Side-chain variants of a helical minibinder against FliT

The target was FliT, a flagellar protein from Gammaproteobacteria. The site lay mostly along its helices, where hydrophobic patches were bordered by charged and polar side chains.

Target sequence: MVVKDDLLEQVLLLTRQMREQAQQAAWEEAERTEVQRSRLIAECFDGEEAFGDQMLAANKVQEIIRLDTEIMAIGDRSRDEIRTQLNRLQQGRQVAKAYRRFSR

Starting design, a 79-residue minibinder: SFKRLRDSHSEAARKEAEEAAKEFEDAIKEIEAEGEDNDELVVKVFDELSDEYPGPIAQIALLAIGKKLIEEQKKKKAQ

Predicted starting complex, target first:
């Protein structure tokens, strides 16, 4: 009973860590944290969803979802920044050659 | 809700993220094997995979690879 509640708290803490990592554009660290979180989420929802304090658990899940939404919004901006940084490093490359091979 | 969190982190979602990451890494290897680092082509692959794999776990994995590649290419150009 208490074990599932402890797992959900760990998931929430990892999610907050991921939000901070996203804010710092530390996506390699965020990906590693996501691997940890994903395993805990799977364990948390393995079998029945019997939490000791169901109202508290529901509040934590809502907060996790809100944080995930924020992380994705940050990710959208990070994608634009990655594109911009790569374009500034751009050299006269043979883009069509390699792209055609990948696309097919 | 619990269902939304569970669905976004299902086994299928995790496997899709692994597939997206592998496709991106394989594409990068192919680009490098052609003897050229092409940041513009990498960005195009990144955008295409991001559209193909919209799940949040996949998005984080793709961003991590993109960030790693930028840092590696900055080091290569600085040499």
């Amino acid at each position: 009973m208490v074990v599932k509640d402890d797992l959900l708290e760990q998931v929430l803490l990892l999610t907050r860590q991921m939000r901070e990592q996203a804010q710092q554009a530390a996506w390699e660290e965020a990906e590693r944290t996501e691997v940890q979180r994903s395993r805990l989420i799977a364990e948390c929802f393995d079998g029945e969803e019997a939490f000791g304090d169901q109202m508290l658990a529901a509040n934590k899940v809502q907060e996790i979802i809100r944080l995930d939404t924020e992380i994705m919004a940050i990710g959208d901006r990070s994608r634009d920044e990655i594109r911009t940084q790569l374009n500034r490093l751009q050299q006269g490359r043979q883009v069509a050659k390699a792209y055609r091979r990948f696309s097919r | 809700s619990f269902k939304r969190l569970r669905d976004s982190h299902s086994e299928a979602a995790r496997k899709e993220a692994e597939e997206a990451a592998k496709e991106f890494e394989d594409a990068i290897k192919e680009i490098e094997a052609e003897g050229e680092d092409n940041d513009e082509l990498v960005v195009k692959v990144f955008d295409e995979l991001s559209d193909e794999y919209p799940g949040p776990i996949a998005q984080i994995a793709l961003l991590a690879i993109g960030k790693k590649l930028i840092e590696e290419q900055k080091k290569k150009k600085a040499q």

All structures and binding outcomes were computed, and none came from measurement. In the starting model, binder helix 1 lay against target F45 and V61, helix 3 ran past target R79, R83 and L86, and helix 4 covered target W27 and M72. Each step made one or more swaps, always in the binder, on the best design so far and was compared with it.

With V43A, in step 1, the predicted association with the target improved. The helix 3 valine had rested against target R83 and L86, whereas alanine touched L86 and N87. Nearby, binder D47 gained a salt bridge and a backbone hydrogen bond to target R79, although binder K77 left target L89. The smaller side chain may have let the helix settle more favorably. V43A was carried forward.

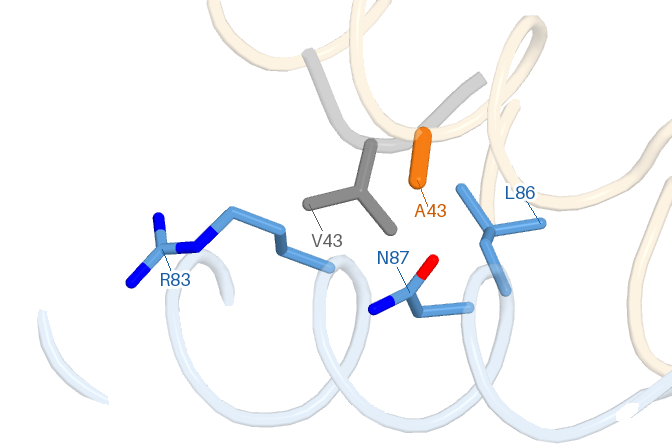
V43A beside target R83, L86 and N87, with the old side chain in gray, the new one in orange and target residues in blue. Throughout, dashed lines are the polar contacts of just the one model drawn; the text counts only contacts that most of the models share.

In step 2, the E34M+F46R variant was predicted to lose much of its affinity. Binder E34, in helix 2, had made no lasting contact, while binder F46, in helix 3, had lain against target R79, I82 and R83. The variant could not be placed reliably, so its contacts were unknown. Repulsion between the new arginine and the target's arginines was a plausible cause, but neither swap was tested alone. Both were dropped.

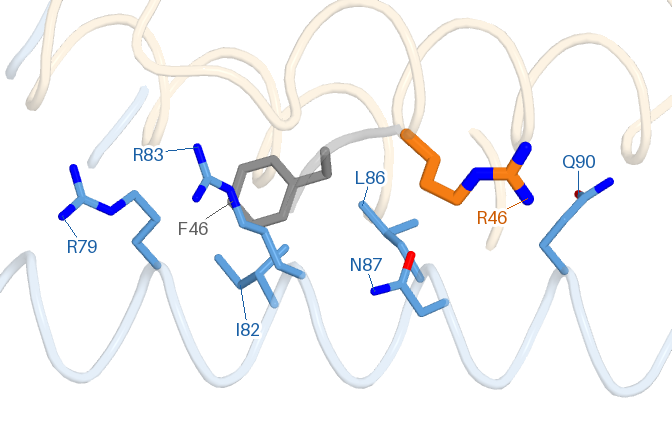
F46R with target R79, I82, R83 and L86.

Step 3, F24L+E36D+L41E, was computed to be neutral for binding and was not kept. Binder positions 24, in helix 2, and 36, in a loop, had no stable contact before or after. In helix 3, glutamate gave up the leucine's contact with target Y99, and elsewhere binder A64 left target W27. Neither contact appeared essential.

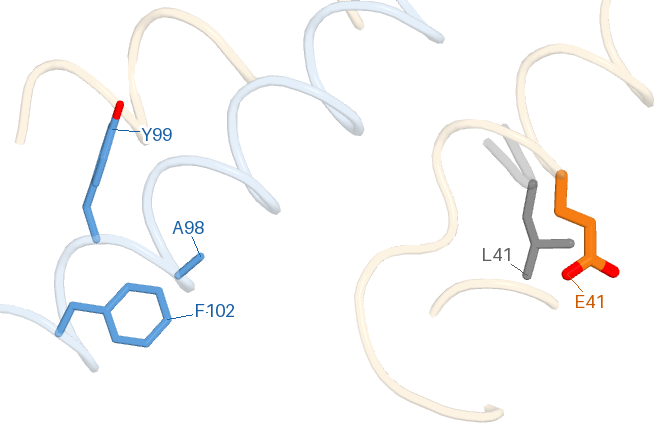
L41E with target A98, Y99 and F102.

For step 4, the model suggested that L41Y+A64H+K68I left affinity lower than before. Binder Y41 lost the contact with target Y99. In helix 4, H64 stayed against target W27 and E28 and exchanged packing with E31 for a hydrogen bond, while I68 lost the lysine's contact with target E28. Binder I60 gained packing, but R4 and L5 lost some. Removing a positive charge beside a glutamate may have contributed, although the swaps were not separated. None was retained.

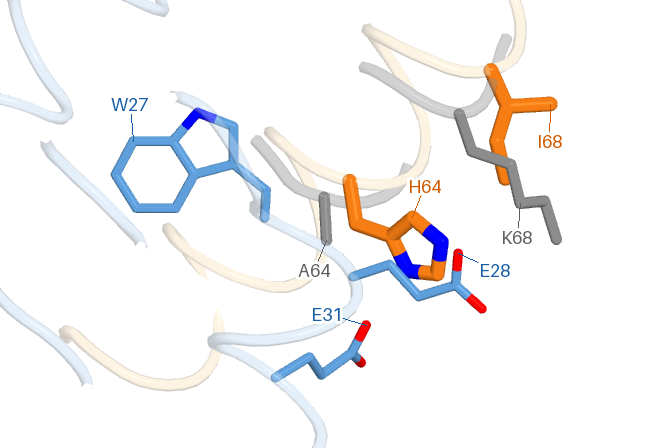
A64H and K68I with target W27, E28 and E31.

With L41W, in step 5, the modelled association seemed to hold. Tryptophan lay against target V95 and F102 in place of Y99. Exchanging one hydrophobic contact for others near the target's C-terminus brought no evident benefit, and leucine stayed.

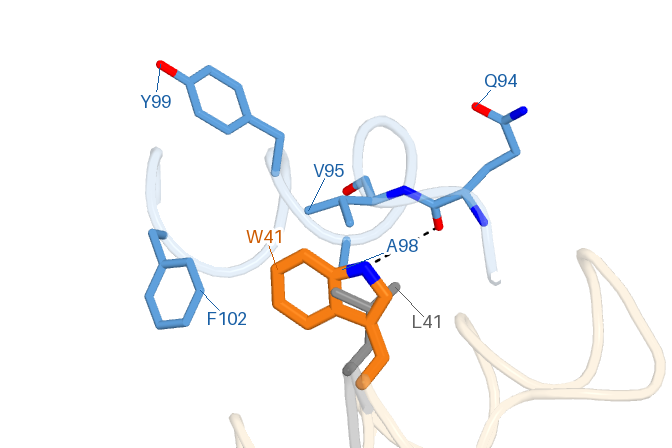
L41W with target V95, Y99 and F102.

The D47P variant of step 6 was expected to lose affinity. The helix 3 aspartate had formed salt bridges with target R79 and R83 and a backbone hydrogen bond to R79, whereas proline only grazed R83. Proline has no charge and lacks the amide hydrogen that helices rely on, so both lost charge pairing and helix distortion were reasonable explanations. Aspartate was retained.

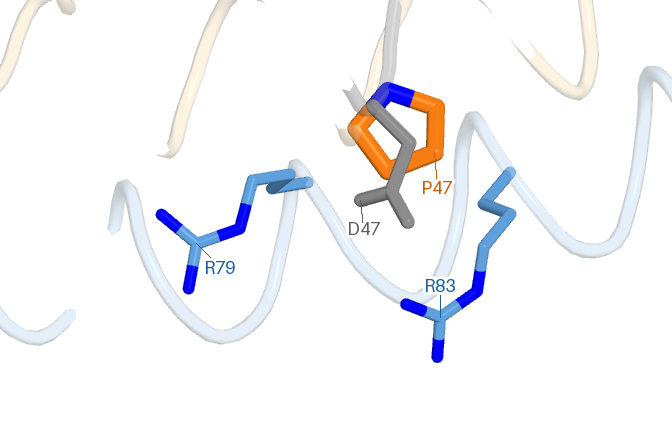
D47P with target R79 and R83.

Step 7 made the swap E40Q, and the computed verdict was neutral for binding. The helix 3 glutamate had touched target V95, while glutamine met Q90 and hydrogen-bonded to Q94. Such a bond competes with water, which may explain why it added little. The swap was not kept.

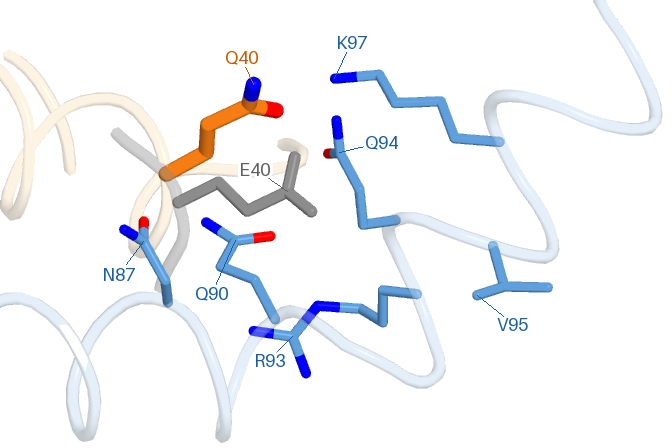
E40Q with target Q90, Q94 and V95.

In step 8, the model indicated that F2Y+A64V lowered affinity. Binder F2, in helix 1, had nestled among target F45, F51, A57, A58 and V61. Tyrosine hydrogen-bonded to the backbone of A58 but lost A57, and binder V64 lost the alanine's contact with target E28. Binder R4 also parted from target I65, and binder D47 from target R79. A hydroxyl may have suited the nonpolar pocket poorly, or the branched valine may have disturbed helix 4. The pair was discarded.

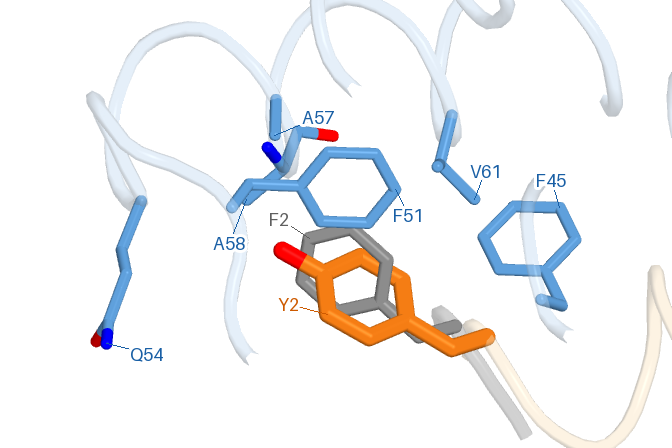
F2Y with target F45, F51, A57, A58 and V61.

With L41V, in step 9, the predicted association appeared unchanged, and the swap was not adopted. The shorter side chain no longer reached target Y99 and found no other partner. Because it was made alone, this swap gave good evidence that the contact contributed little.

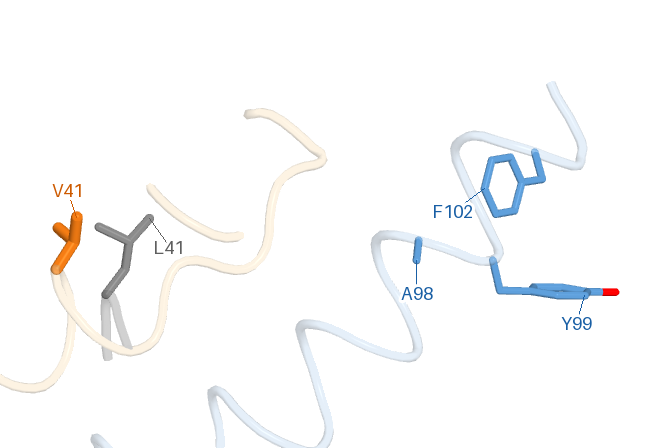
L41V with target A98, Y99 and F102.

The D39E variant of step 10 was predicted to keep the affinity of the best design so far. Aspartate, early in helix 3, had leaned on target L89 and Q90. The longer glutamate carried the same charge but only brushed L86, N87, L89 and Q90, and binder A64 lost touch with target W27. Aspartate stayed in place.

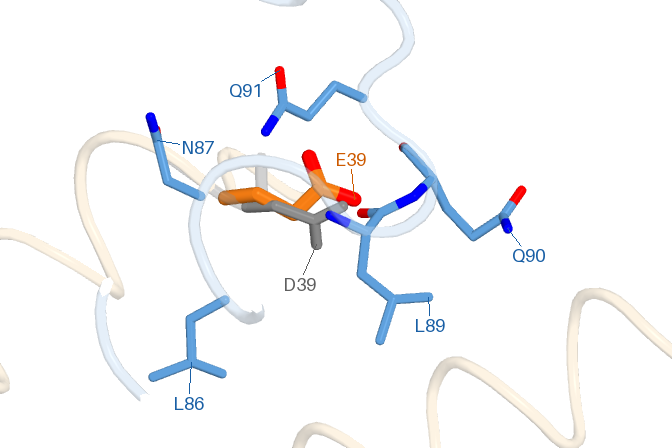
D39E with target L86, N87, L89 and Q90.

Step 11, L63Q+K67F, was computed to destabilize binding. In helix 4, L63 had fitted against target W27, G75, S78 and R79. Glutamine kept W27 and G75, adding a hydrogen bond to the G75 backbone. Binder F67 replaced the lysine's hydrogen bond to the backbone of target A25 with packing against A25, W27, S78 and I82, and polar contacts around target R79 were rearranged. Burying an amide where leucine had been may have outweighed the added aromatic packing, but this was not isolated. Both swaps were dropped.

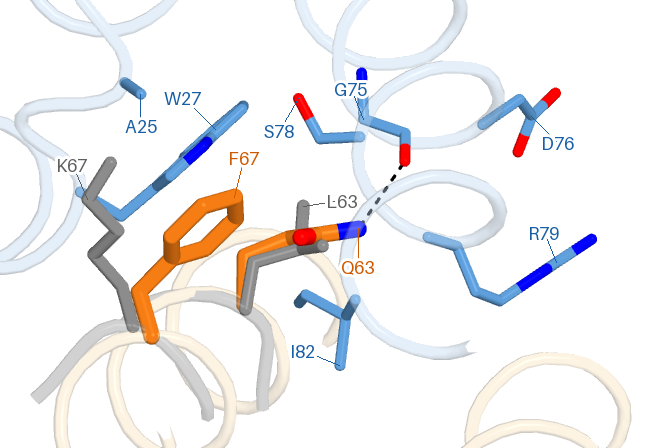
L63Q and K67F with target A25, W27, G75, S78, R79 and I82.

For step 12, the model suggested that S1M+F2L left affinity lower, and the pair was set aside. The binder's N-terminal residue only skimmed the target as either serine or methionine. Binder L2 retained target F45, F51 and V61 but no longer reached A57 and A58. Incomplete filling of the pocket that had held the phenyl ring therefore seemed the likelier cause.

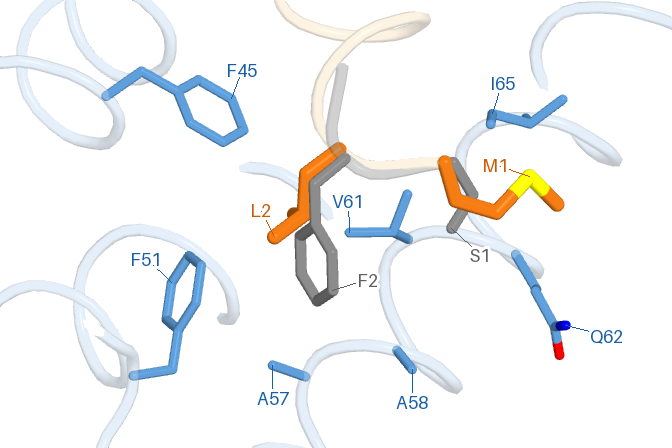
S1M and F2L with target F45, F51, A57, A58, V61 and I65.

With R6K+D39E, in step 13, the modelled association held steady. Lysine in helix 1 lay against target F45 as arginine had, and glutamate met target L89 and Q90 as aspartate had. Preserved charges and partners were consistent with the outcome, and neither swap was taken up.

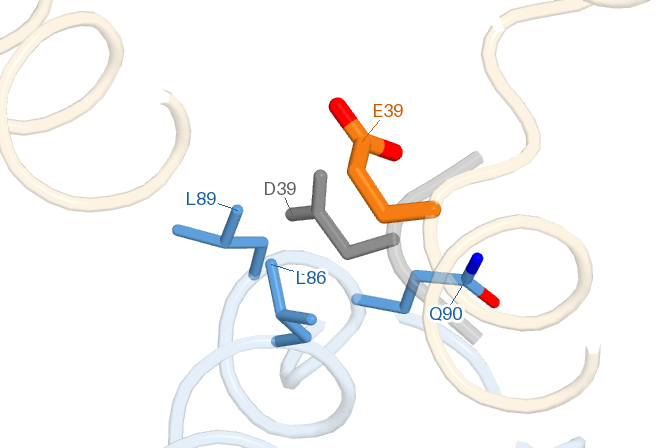
D39E with target L86, L89 and Q90.

The V42F+P56I variant of step 14 was predicted to gain affinity. Binder position 42, in helix 3, touched target L86 before and after. In helix 4, proline had met only target M72, while isoleucine also reached D68. Binder Q59 gained target M72 as binder I60 moved from it to target A30. Binder D39 picked up target L86, and binder H9 lost its hydrogen bond to target E34. Broader packing early in helix 4 may have helped, though a contribution from the phenylalanine could not be excluded. Both swaps were carried forward.

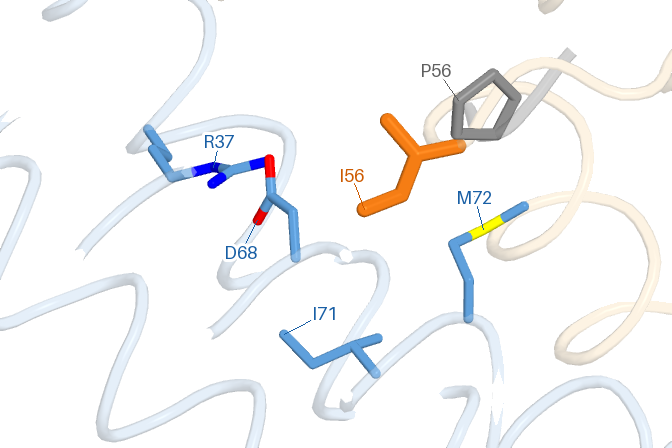
P56I with target R37, D68, I71 and M72.

Step 15 combined H9N+D39E+F46L, and the computed verdict was stabilizing for binding. In helix 1, N9 preserved the histidine's hydrogen bond to target R37 and its contact with I41. Binder L46, like phenylalanine, lay against target R79 and I82. Binder E39 kept the aspartate's contacts and added packing against target Q90 and a salt bridge to R93. Elsewhere, binder R14 bonded to target E34 and S38 and binder L5 reached target I41, while binder D47 lost its bonds to target R79 and its packing against R83. The new salt bridges may have helped, but D39E had been neutral in steps 10 and 13, so any benefit from it presumably depended on the other changes. All three swaps were kept.

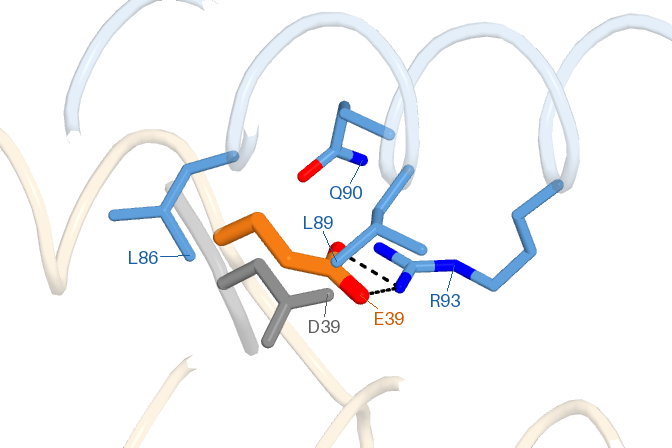
D39E with target L86, L89, Q90 and R93.

In step 16, the model suggested that A61N+A64K left affinity where it was. In helix 4, position 61 only grazed target E31 with either side chain. Binder K64 kept the alanine's contacts with target W27, E28 and E31 and added a salt bridge to E31. The cost of ordering and desolvating a lysine may have offset that bridge. The pair was not retained.

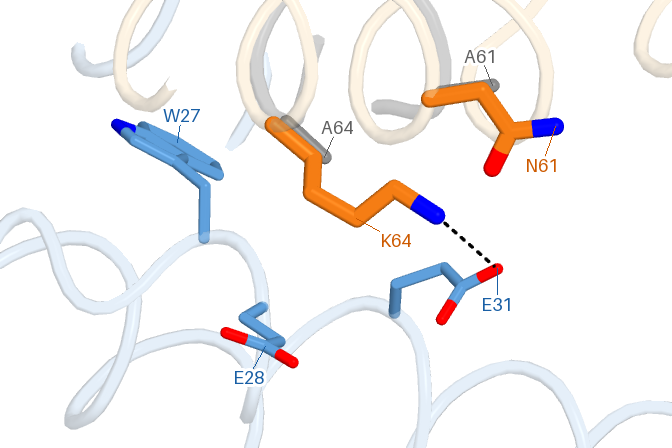
A61N and A64K with target W27, E28 and E31.

With R4D+K67L, in step 17, the predicted association seemed to hold. The helix 1 arginine had rested on target I65, which aspartate scarcely reached. Binder L67 touched target W27 and I82 where lysine had touched A25 and W27, and binder A64 lost target E31. Neither positive charge appeared necessary, but the swaps offered no advantage and were left out.

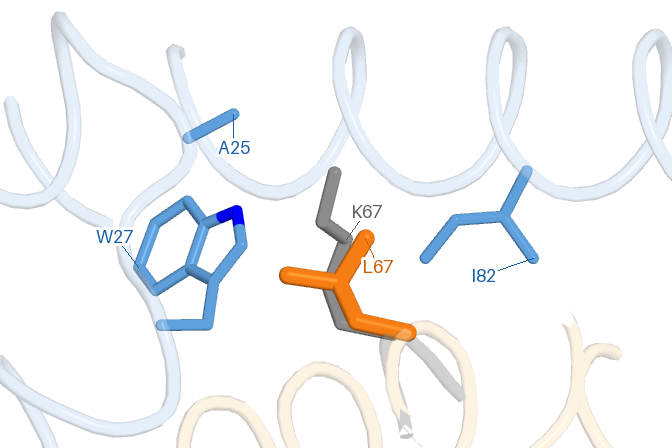
K67L with target A25, W27 and I82.

The best design overall was that of step 15, carrying H9N+D39E+V42F+V43A+F46L+P56I. It was predicted to bind far better than the start, and its interface was modelled with confidence.

Final design: SFKRLRDSNSEAARKEAEEAAKEFEDAIKEIEAEGEDNEELFAKVLDELSDEYPGIIAQIALLAIGKKLIEEQKKKKAQ

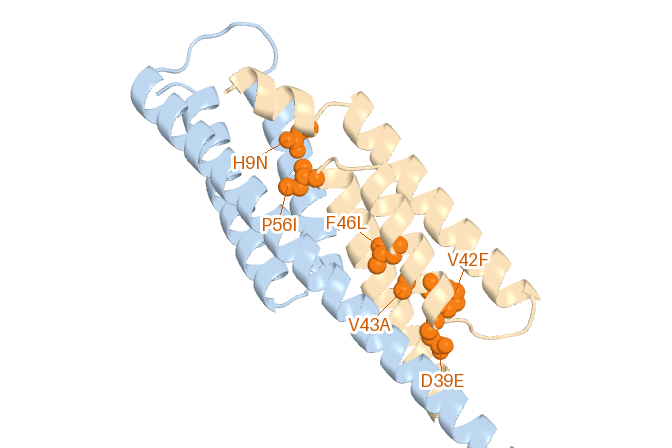
The final complex, with the target in pale blue, the binder in pale orange and side chains that differ from the start as orange spheres.

Taken together, the predictions favored hydrophobic anchors bordered by complementary charges. In binder helix 1, this meant phenylalanine at position 2 in the pocket around target F45, F51 and V61, supported by binder L5 and by a hydrogen bond from position 9 to target R37. Binder R14, in helix 2, paired with target E34. Helix 3 did best with a small residue at 43, nonpolar residues at 42 and 46, and acids at 39 and 47 facing target R93 and R83. In helix 4, the aliphatic I56, I60 and L63 covered the surface around target M72 and W27.

The predictions disfavored proline at binder position 47. They also disfavored variants containing arginine at 46, tyrosine or leucine at 2, glutamine at 63, histidine or valine at 64, or isoleucine at 68, although each of these was tested only alongside other swaps. Changes at binder positions 40 and 41 offered no predicted gain, and an extra hydrogen bond or salt bridge did not reliably make a design better.